User: A single cysteine, the only one in the protein, sits in a loop of this site among acidic and hydrophobic neighbors. The target is a DUF1902 domain-containing protein from Candidatus Competibacteraceae, possibly just one domain of it, and the binder is an antibody Fv.

Target: MTTLEIRAIWDDEAQVWYSVSDEVPGLCVEARTLDELIDIATALTPELLEANRMTPVDPVQLHITAERTTLAKAA

Starting antibody: VH: EVKLEESGGGLVQPGGSMKLSCVASGFTFERYAMNWVRQSPEKGLEWVAEINKFGSGVGTHYAESVKGRFTISRDDSKSSVYLQMNNLRPEDTGIYYCTRINIPPSNYWGQGTLVTVSA VL: DIVLTQSPASLAVSLGQRATISCRASESVTISKFNLMNWFQQKPGQPPKLLIYSASNLASGVPARFSGSGSGTDFSLNIHPMEEDDIAMYFCQQDTPGSLTFGGGTKLEIK

This is the structural model for those sequences.
Amino acid sequence: MTTLEIRAIWDDEAQVWYSVSDEVPGLCVEARTLDELIDIATALTPELLEANRMTPVDPVQLHITAERTTLAKAA
Amino acid sequence: EVKLEESGGGLVQPGGSMKLSCVASGFTFERYAMNWVRQSPEKGLEWVAEINKFGSGVGTHYAESVKGRFTISRDDSKSSVYLQMNNLRPEDTGIYYCTRINIPPSNYWGQGTLVTVSA
Amino acid sequence: DIVLTQSPASLAVSLGQRATISCRASESVTISKFNLMNWFQQKPGQPPKLLIYSASNLASGVPARFSGSGSGTDFSLNIHPMEEDDIAMYFCQQDTPGSLTFGGGTKLEIK
């Protein structure tokens, strides 16, 4: 099992999650929700690895960590 | 504000060489893949090359029409991306844009620099 | 490479009416549930400007009179109501991993 690290970071100005990864070249994705980001990163990573001739011999899993800062005040 | 500014275009004879530069500002440059896209009346918009944060080698990709003739490079300390163009042909004539193209929603283009390959 | 065929190449639409531009891909640009098709507007002397991403989402600052739809290989851009500011070239663009290609463009004019 090959594990690849992806960070999801909330951009409060743009109102999107964006991906940061040192291990998946070309993974520059943004999404409005974290679940959507995870889905698009999961769908595109094998294609990106193949396009970059980095396809591992093992199955691939993604370890995704997320960061977001928010105010604890009623909406 | 994101800004991309190309330079280095001009007139060159077939078989000649030229190097384009693009200076970026307003974002964390080293985080993003950068691209060159060209536009001509005959071929429209055409992707040329990409460089991601892994740099030359595994981090560079080229359109088939330019492989072996063009080299994309980056200098993160200067927030700059370059396109070295060798053995130029008339069909390489066009406006060359420096772009930050992501899957999606942000997409930024420079104003372009004109390259004319003519005898 | 994935070939994008736009139709029509040129379109004249009366003010206030609907303009529809089509883009057909030579192979699917849908991966899982994601449609990797974008639309750009280009006015003379300017670089292309993103209008629609992922087939149907409006880019920031784009008026609601623009809309996009489609999946797989067939996509369309819709402008209603047509305004003078919408006179431009329009391009579809796909960015599936390993491939980045553009449609041939559609010139939109006022009838």

How should I read the trials?

Reply: All structures and binding effects here are computed, and none is measured in a laboratory. HC and LC mark the antibody's heavy and light chains, each numbered sequentially, and unmarked residues belong to the target. Each trial builds on the current lead, initially the starting antibody, which has no reliable pose.

User: What does HC Arg31→Tyr + HC Pro105→Gly do?

Reply: It scores below the start. These CDR-H1 and CDR-H3 replacements leave the pose uncertain, so no contacts explain the drop.

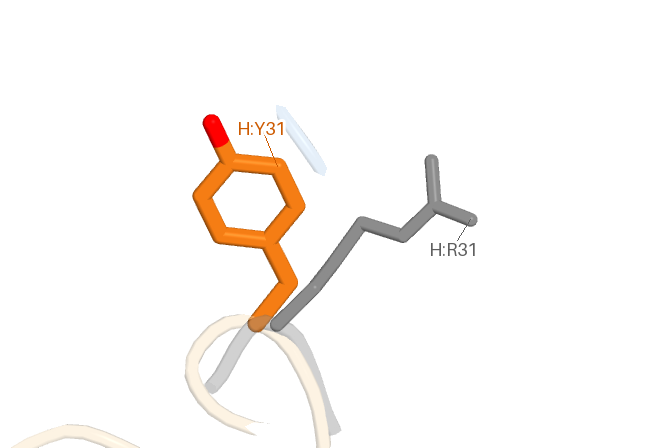
HC Arg31→Tyr, with the old side chain gray and the new orange; target residues, blue in close-ups, are too distant to appear. The close-ups each come from a single predicted structure, whose polar contacts are dashed; a bond that most other predictions lack is treated as absent in the text.

User: And HC Phe54→His + HC Pro105→Glu?

Reply: The pair is computed to be unfavorable. Making CDR-H2 and CDR-H3 more polar here yields no dependable pose to interpret.

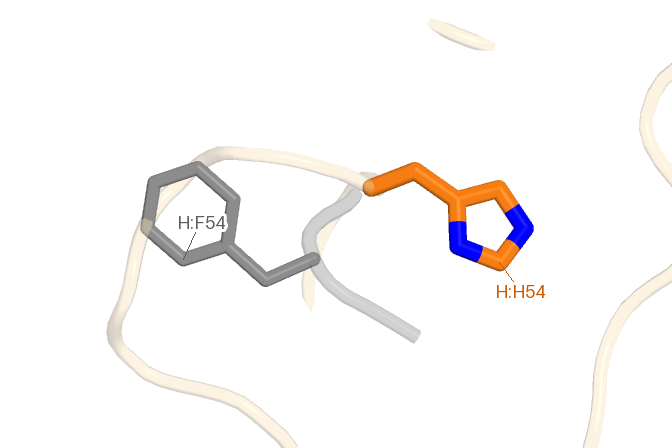
HC Phe54→His, with no target residue close enough to draw.

User: What about HC Asn52→Phe + HC Lys53→Gln in CDR-H2?

Reply: Predicted binding is greatly improved, and this becomes the current lead. A defined pose emerges, with HC Phe52 against Pro25 and Gly26, while HC Gln53 makes no lasting contact. A flat ring plausibly suits this loop, where glycine leaves the backbone exposed, though the two replacements share the credit.

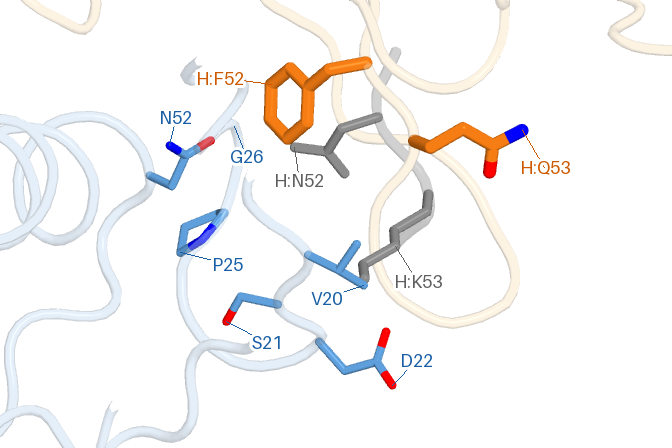
HC Asn52→Phe + HC Lys53→Gln near Asp22, Pro25 and Gly26.

User: How does HC Phe52→His + HC Pro104→Phe fare?

Reply: It scores far below the current lead. The smaller, polar HC His52 keeps Pro25 but loses Gly26. HC Phe104 gains a backbone hydrogen bond with Glu30 and meets Ile40, but the pose shifts and the HC Arg31 salt bridge to Asp11 disappears.

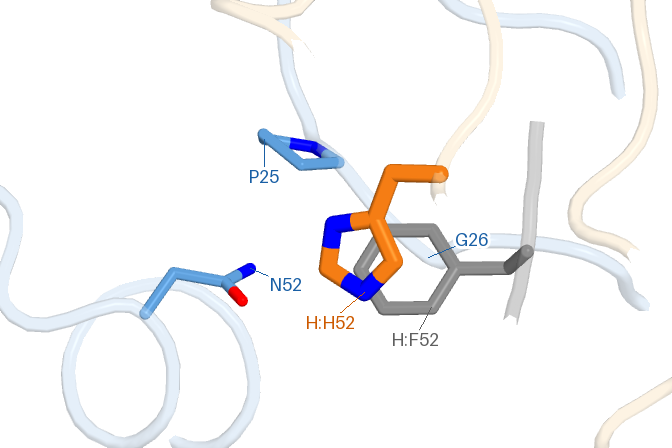
HC Phe52→His beside Pro25, Gly26 and Asn52.

User: And HC Gly55→Ser + LC Phe34→Thr?

Reply: This is predicted to be harmful. HC Ser55 picks up Pro25, but in CDR-L1, LC Thr34 only grazes Ile40, whereas the ring covered Asp39, Ile40 and Ala43. Threonine is probably too short to span that helix surface.

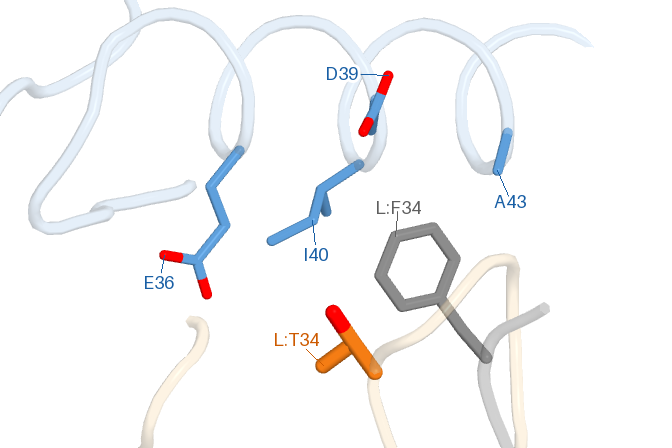
LC Phe34→Thr facing Asp39, Ile40 and Ala43.

User: What happens with HC Arg31→Lys + HC Phe52→Leu?

Reply: Predicted binding is sharply reduced. HC Lys31 keeps Tyr18 but loses the Asp11 salt bridge, perhaps lacking arginine's reach. HC Leu52 still meets Pro25 and Gly26, yet nearby HC Phe54 loses Asp22, Glu23 and Val24. Preserving charge and hydrophobicity is apparently not enough.

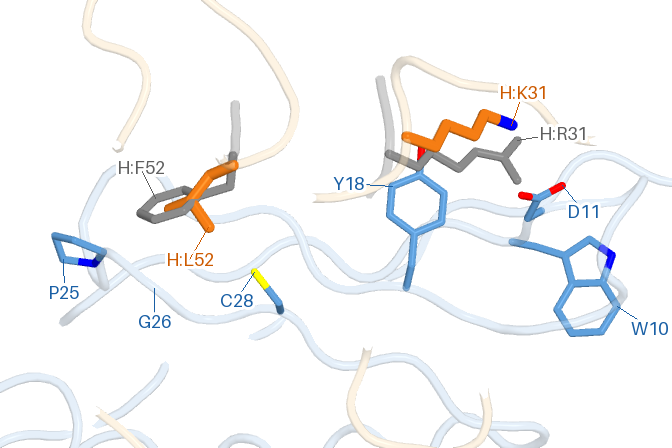
HC Arg31→Lys + HC Phe52→Leu with Asp11, Tyr18, Pro25 and Gly26.

User: What of HC Phe54→Tyr + HC Ile103→Tyr?

Reply: The pair is computed to be favorable and is carried forward. In CDR-H3, HC Tyr103 trades isoleucine's Leu44 contact for Val29 and Ile40, and forms backbone hydrogen bonds with Cys28 and Glu30. HC Tyr54 makes much lighter contact than phenylalanine did, so pairing with the target's strand edge seems the likelier source of the gain.

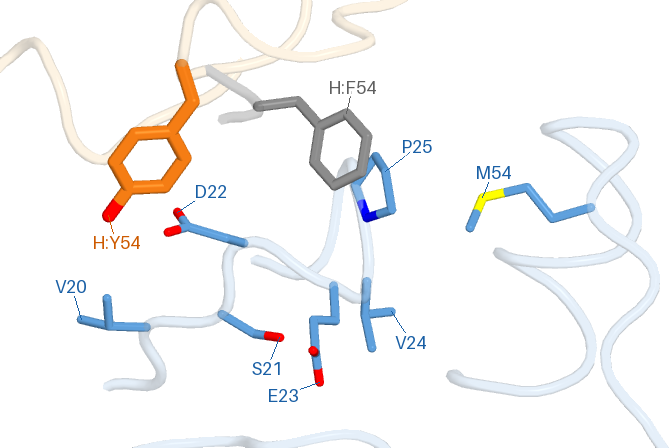
HC Phe54→Tyr alongside Val20 through Pro25, and Met54.

User: And HC Tyr103→Asp + LC Pro97→Asp?

Reply: That is predicted to be very harmful, and no reliable pose remains. In the current lead, HC Tyr103 lies on Val29 and Ile40, and LC Pro97 of CDR-L3 on Leu44, Glu47 and Leu48. Aspartates probably clash with these greasy surfaces and their acidic surroundings.

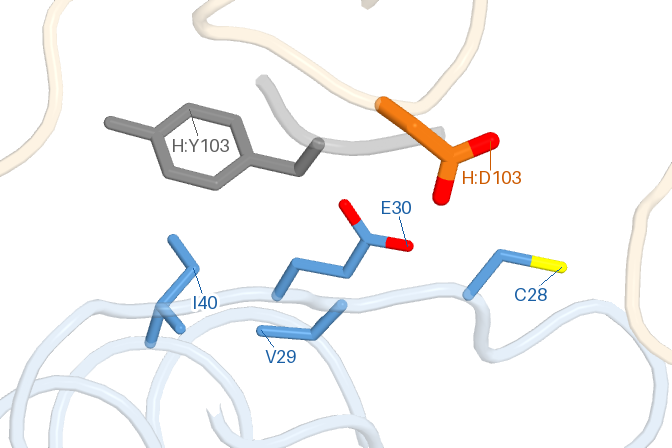
HC Tyr103→Asp overlaid on the earlier pose, with Cys28, Val29, Glu30 and Ile40.

User: How about HC Arg31→Leu + LC Leu36→Phe?

Reply: It is computed to be strongly unfavorable. The pose shifts, taking HC residue 31 from Tyr18 to Ala43, while LC Phe36 loses leucine's slight touch on Leu44. The HC Tyr32 hydrogen bond to Glu30 goes too. Either lost charge or added bulk could be responsible.

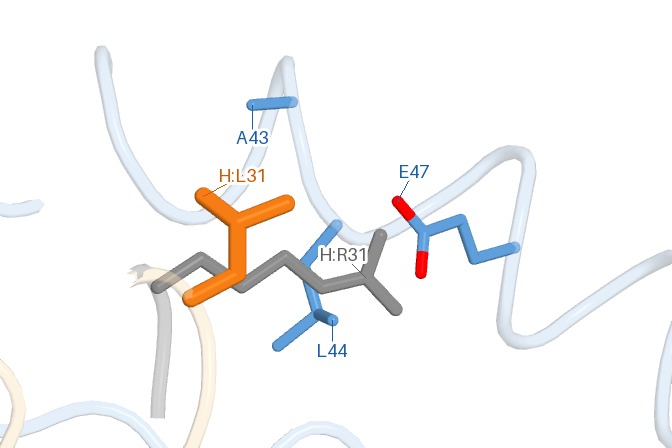
HC Arg31→Leu with Ala43, Leu44 and Glu47.

User: What does HC Tyr54→Asn + LC Lys33→Ser do?

Reply: Predicted binding is essentially unchanged, and the current lead stays. HC residue 54 only brushes the target either way. LC Ser33 gives up lysine's salt bridge to Asp39, which suggests that this charge pair contributes little.

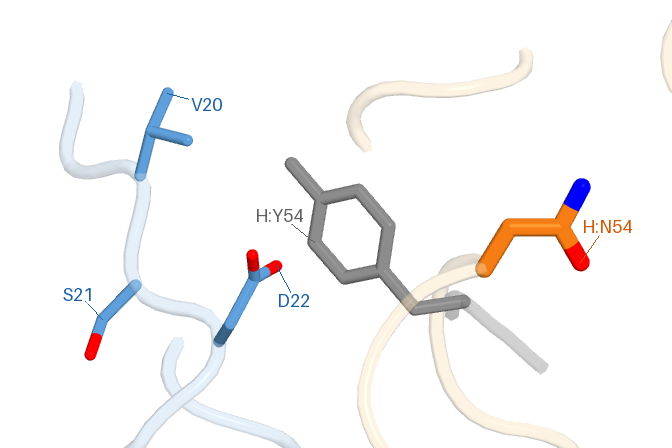
HC Tyr54→Asn near Val20, Ser21 and Asp22.

User: And HC Gln53→Asp + HC Asn102→Phe?

Reply: This scores below the current lead. HC Asp53 loses glutamine's hydrogen bond to the Leu27 backbone. HC Phe102 rests on Cys28 and Glu30 but cannot hydrogen-bond to Glu30 as asparagine did. Those losses, or extra negative charge near an acidic target, may outweigh the packing.

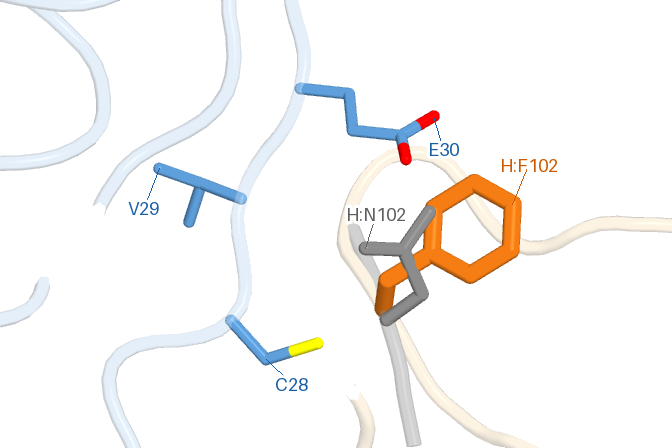
HC Asn102→Phe beside Cys28, Val29 and Glu30.

User: What about HC Phe52→Tyr + HC Pro104→Asn?

Reply: Predicted binding is reduced. HC Tyr52 keeps the ring's contacts and adds a hydrogen bond to the target's Asn52. HC Asn104 bonds to Glu36 and the Glu30 backbone, and takes over Ile40 from HC Tyr103. These contacts do not explain the decline, though losing proline's rigidity might.

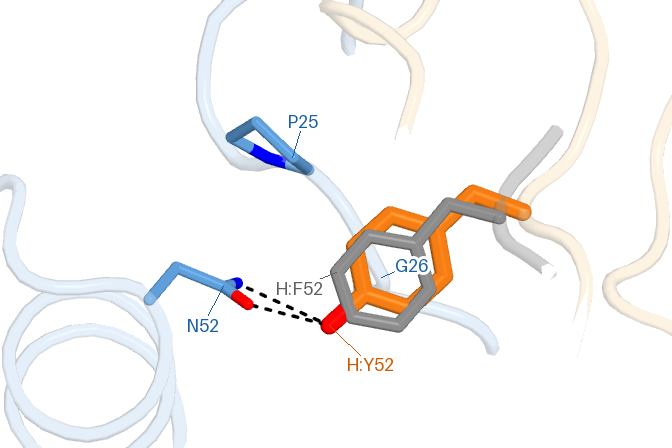
HC Phe52→Tyr with the target's Pro25, Gly26 and Asn52.

User: And HC Ala33→Ile + HC Ile101→Phe?

Reply: They are predicted to be helpful and join the current lead. In CDR-H1, HC Ile33 packs against Cys28, which alanine hardly reached, while HC Phe101 only skims it, as isoleucine did. The HC Arg31 bridge to Asp11 returns, although HC Gln53 and HC Asn102 lose hydrogen bonds. Better hydrophobic cover of the cysteine is a plausible reason for the gain.

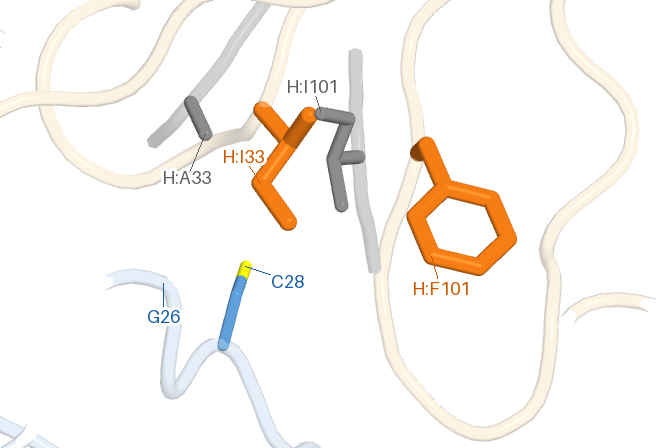
HC Ala33→Ile + HC Ile101→Phe around Gly26 and Cys28.

User: How does HC Tyr32→Lys + HC Pro104→Tyr fare?

Reply: The combination is computed to be unfavorable. Despite its opposite charge, HC Lys32 scarcely reaches Glu30, which tyrosine both covered and hydrogen-bonded. HC Tyr104 bonds to Glu36 and the Glu30 backbone, but HC Arg31 swaps its bridges with Asp11 and Glu30 for one with Asp22. The disturbed CDR-H1 contacts may cost more than CDR-H3 gains.

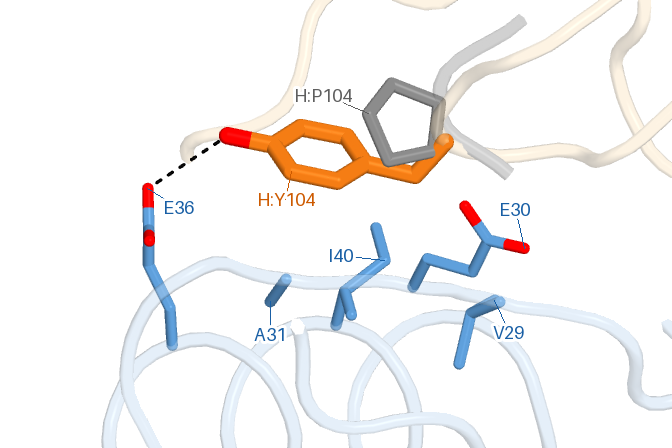
HC Pro104→Tyr near Glu30, Glu36 and Ile40.

User: And HC Tyr54→Gly + HC Pro105→Ser?

Reply: This is predicted to be harmless, with no gain to carry forward. HC Gly54 gives up tyrosine's contacts with Glu23, Pro25 and Met54, and HC residue 105 has no stable contact either way. The ring seems dispensable, perhaps because HC Ile33 and HC Gln53 pick up new contacts.

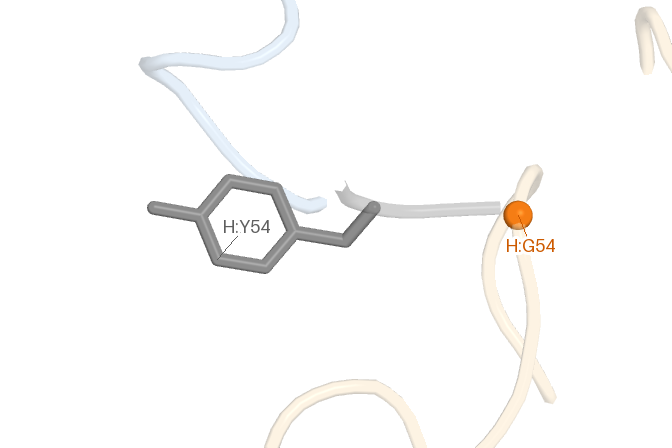
HC Tyr54→Gly, with no target residue within drawing range.

User: What about HC Tyr54→Arg + HC Phe101→Ser?

Reply: It scores below the current lead. HC Arg54 finds no lasting partner, HC Ser101 still skims Cys28, and HC Arg31 loses both salt bridges. Since the ring at HC position 54 seems expendable, HC Phe101 may support the neighboring loops, though arginine could also be at fault.

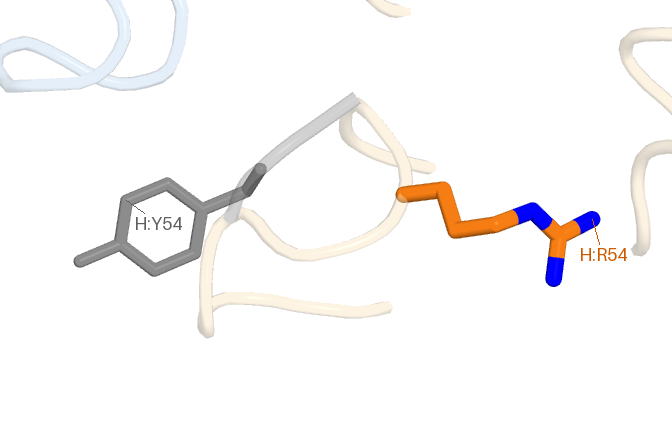
HC Tyr54→Arg, with no target residue near enough to show.

User: And HC Phe52→Asn + HC Tyr54→Phe?

Reply: Restoring these starting residues is predicted to be harmful. HC Asn52 keeps Gly26 but loses Pro25, while HC Phe54 lies along Asp22 through Pro25. A ring at HC position 54 apparently cannot stand in for one at HC position 52.

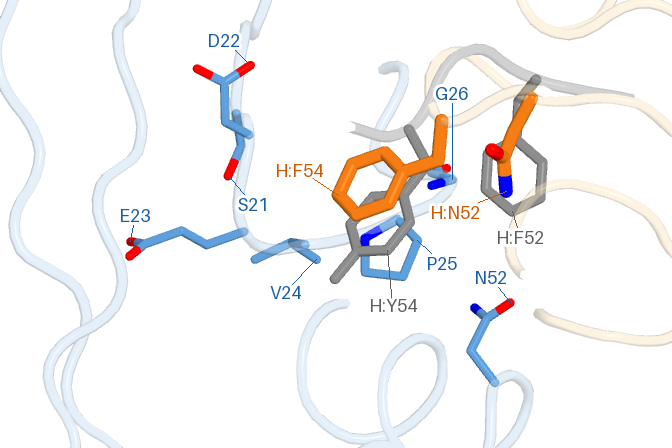
HC Phe52→Asn + HC Tyr54→Phe along the loop from Asp22 to Gly26.

User: What does HC Phe52→Leu + LC Pro97→Ala do?

Reply: Predicted binding is greatly reduced. HC Leu52 retains Pro25 and Gly26, but HC Tyr54 comes away from the target. The smaller LC Ala97 keeps Glu47 and Leu48 while losing Leu44. Poorer fit on the loop, the helix or both could account for it.

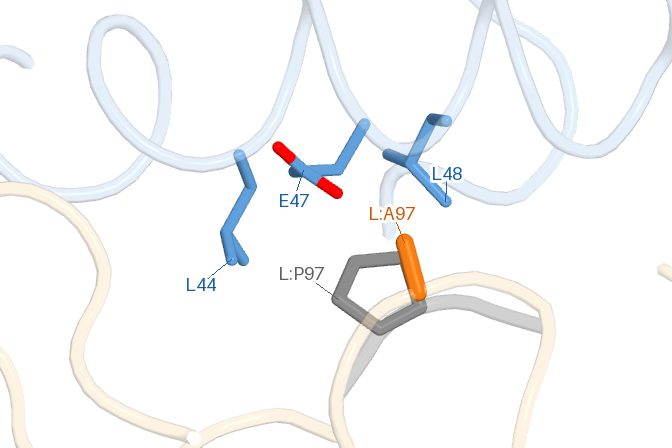
LC Pro97→Ala facing Leu44, Glu47 and Leu48.

User: Which design comes out best overall?

Reply: The one carrying HC Ala33→Ile + HC Asn52→Phe + HC Lys53→Gln + HC Phe54→Tyr + HC Ile101→Phe + HC Ile103→Tyr, with the LC unchanged. It scores far above the start, and its interface is predicted with confidence.

Final antibody: VH: EVKLEESGGGLVQPGGSMKLSCVASGFTFERYIMNWVRQSPEKGLEWVAEIFQYGSGVGTHYAESVKGRFTISRDDSKSSVYLQMNNLRPEDTGIYYCTRFNYPPSNYWGQGTLVTVSA VL: DIVLTQSPASLAVSLGQRATISCRASESVTISKFNLMNWFQQKPGQPPKLLIYSASNLASGVPARFSGSGSGTDFSLNIHPMEEDDIAMYFCQQDTPGSLTFGGGTKLEIK

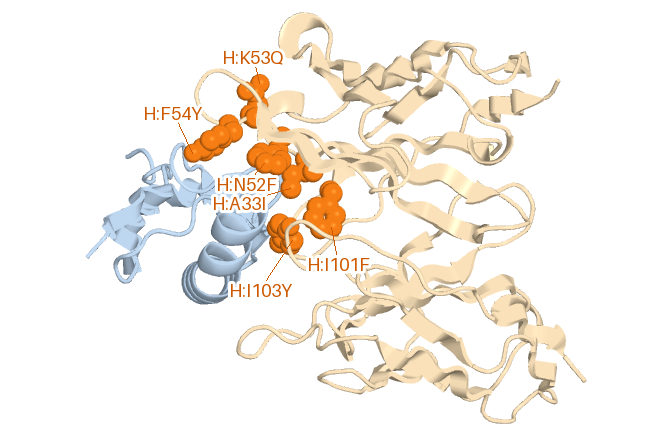
The final complex, with the target pale blue, the antibody pale orange and the replaced side chains as orange spheres.

User: So what does this target want from a binder?

Reply: Replacements come in pairs throughout, so individual roles are inferred. The predictions favor hydrophobic cover across the target's loop and helix: HC Phe52 on Pro25 and Gly26, HC Ile33 on Cys28, LC Phe34 on Ile40 and Ala43, and LC Pro97 on Leu44 and Leu48. They also favor HC Tyr103, whose backbone pairs with Cys28 and Glu30 while its ring meets Leu44. The acidic patch suits HC Arg31, bridging Asp11 and Glu30, and HC Tyr32, hydrogen-bonding to Glu30.

HC position 54 tolerates small residues, and the LC Lys33 salt bridge appears optional. The predictions argue against aspartates at the interface, shrinking the hydrophobic anchors, or replacing HC Phe52 or HC Arg31, even conservatively. They also favor keeping HC Pro104, since every variant replacing it gains a backbone hydrogen bond yet scores lower.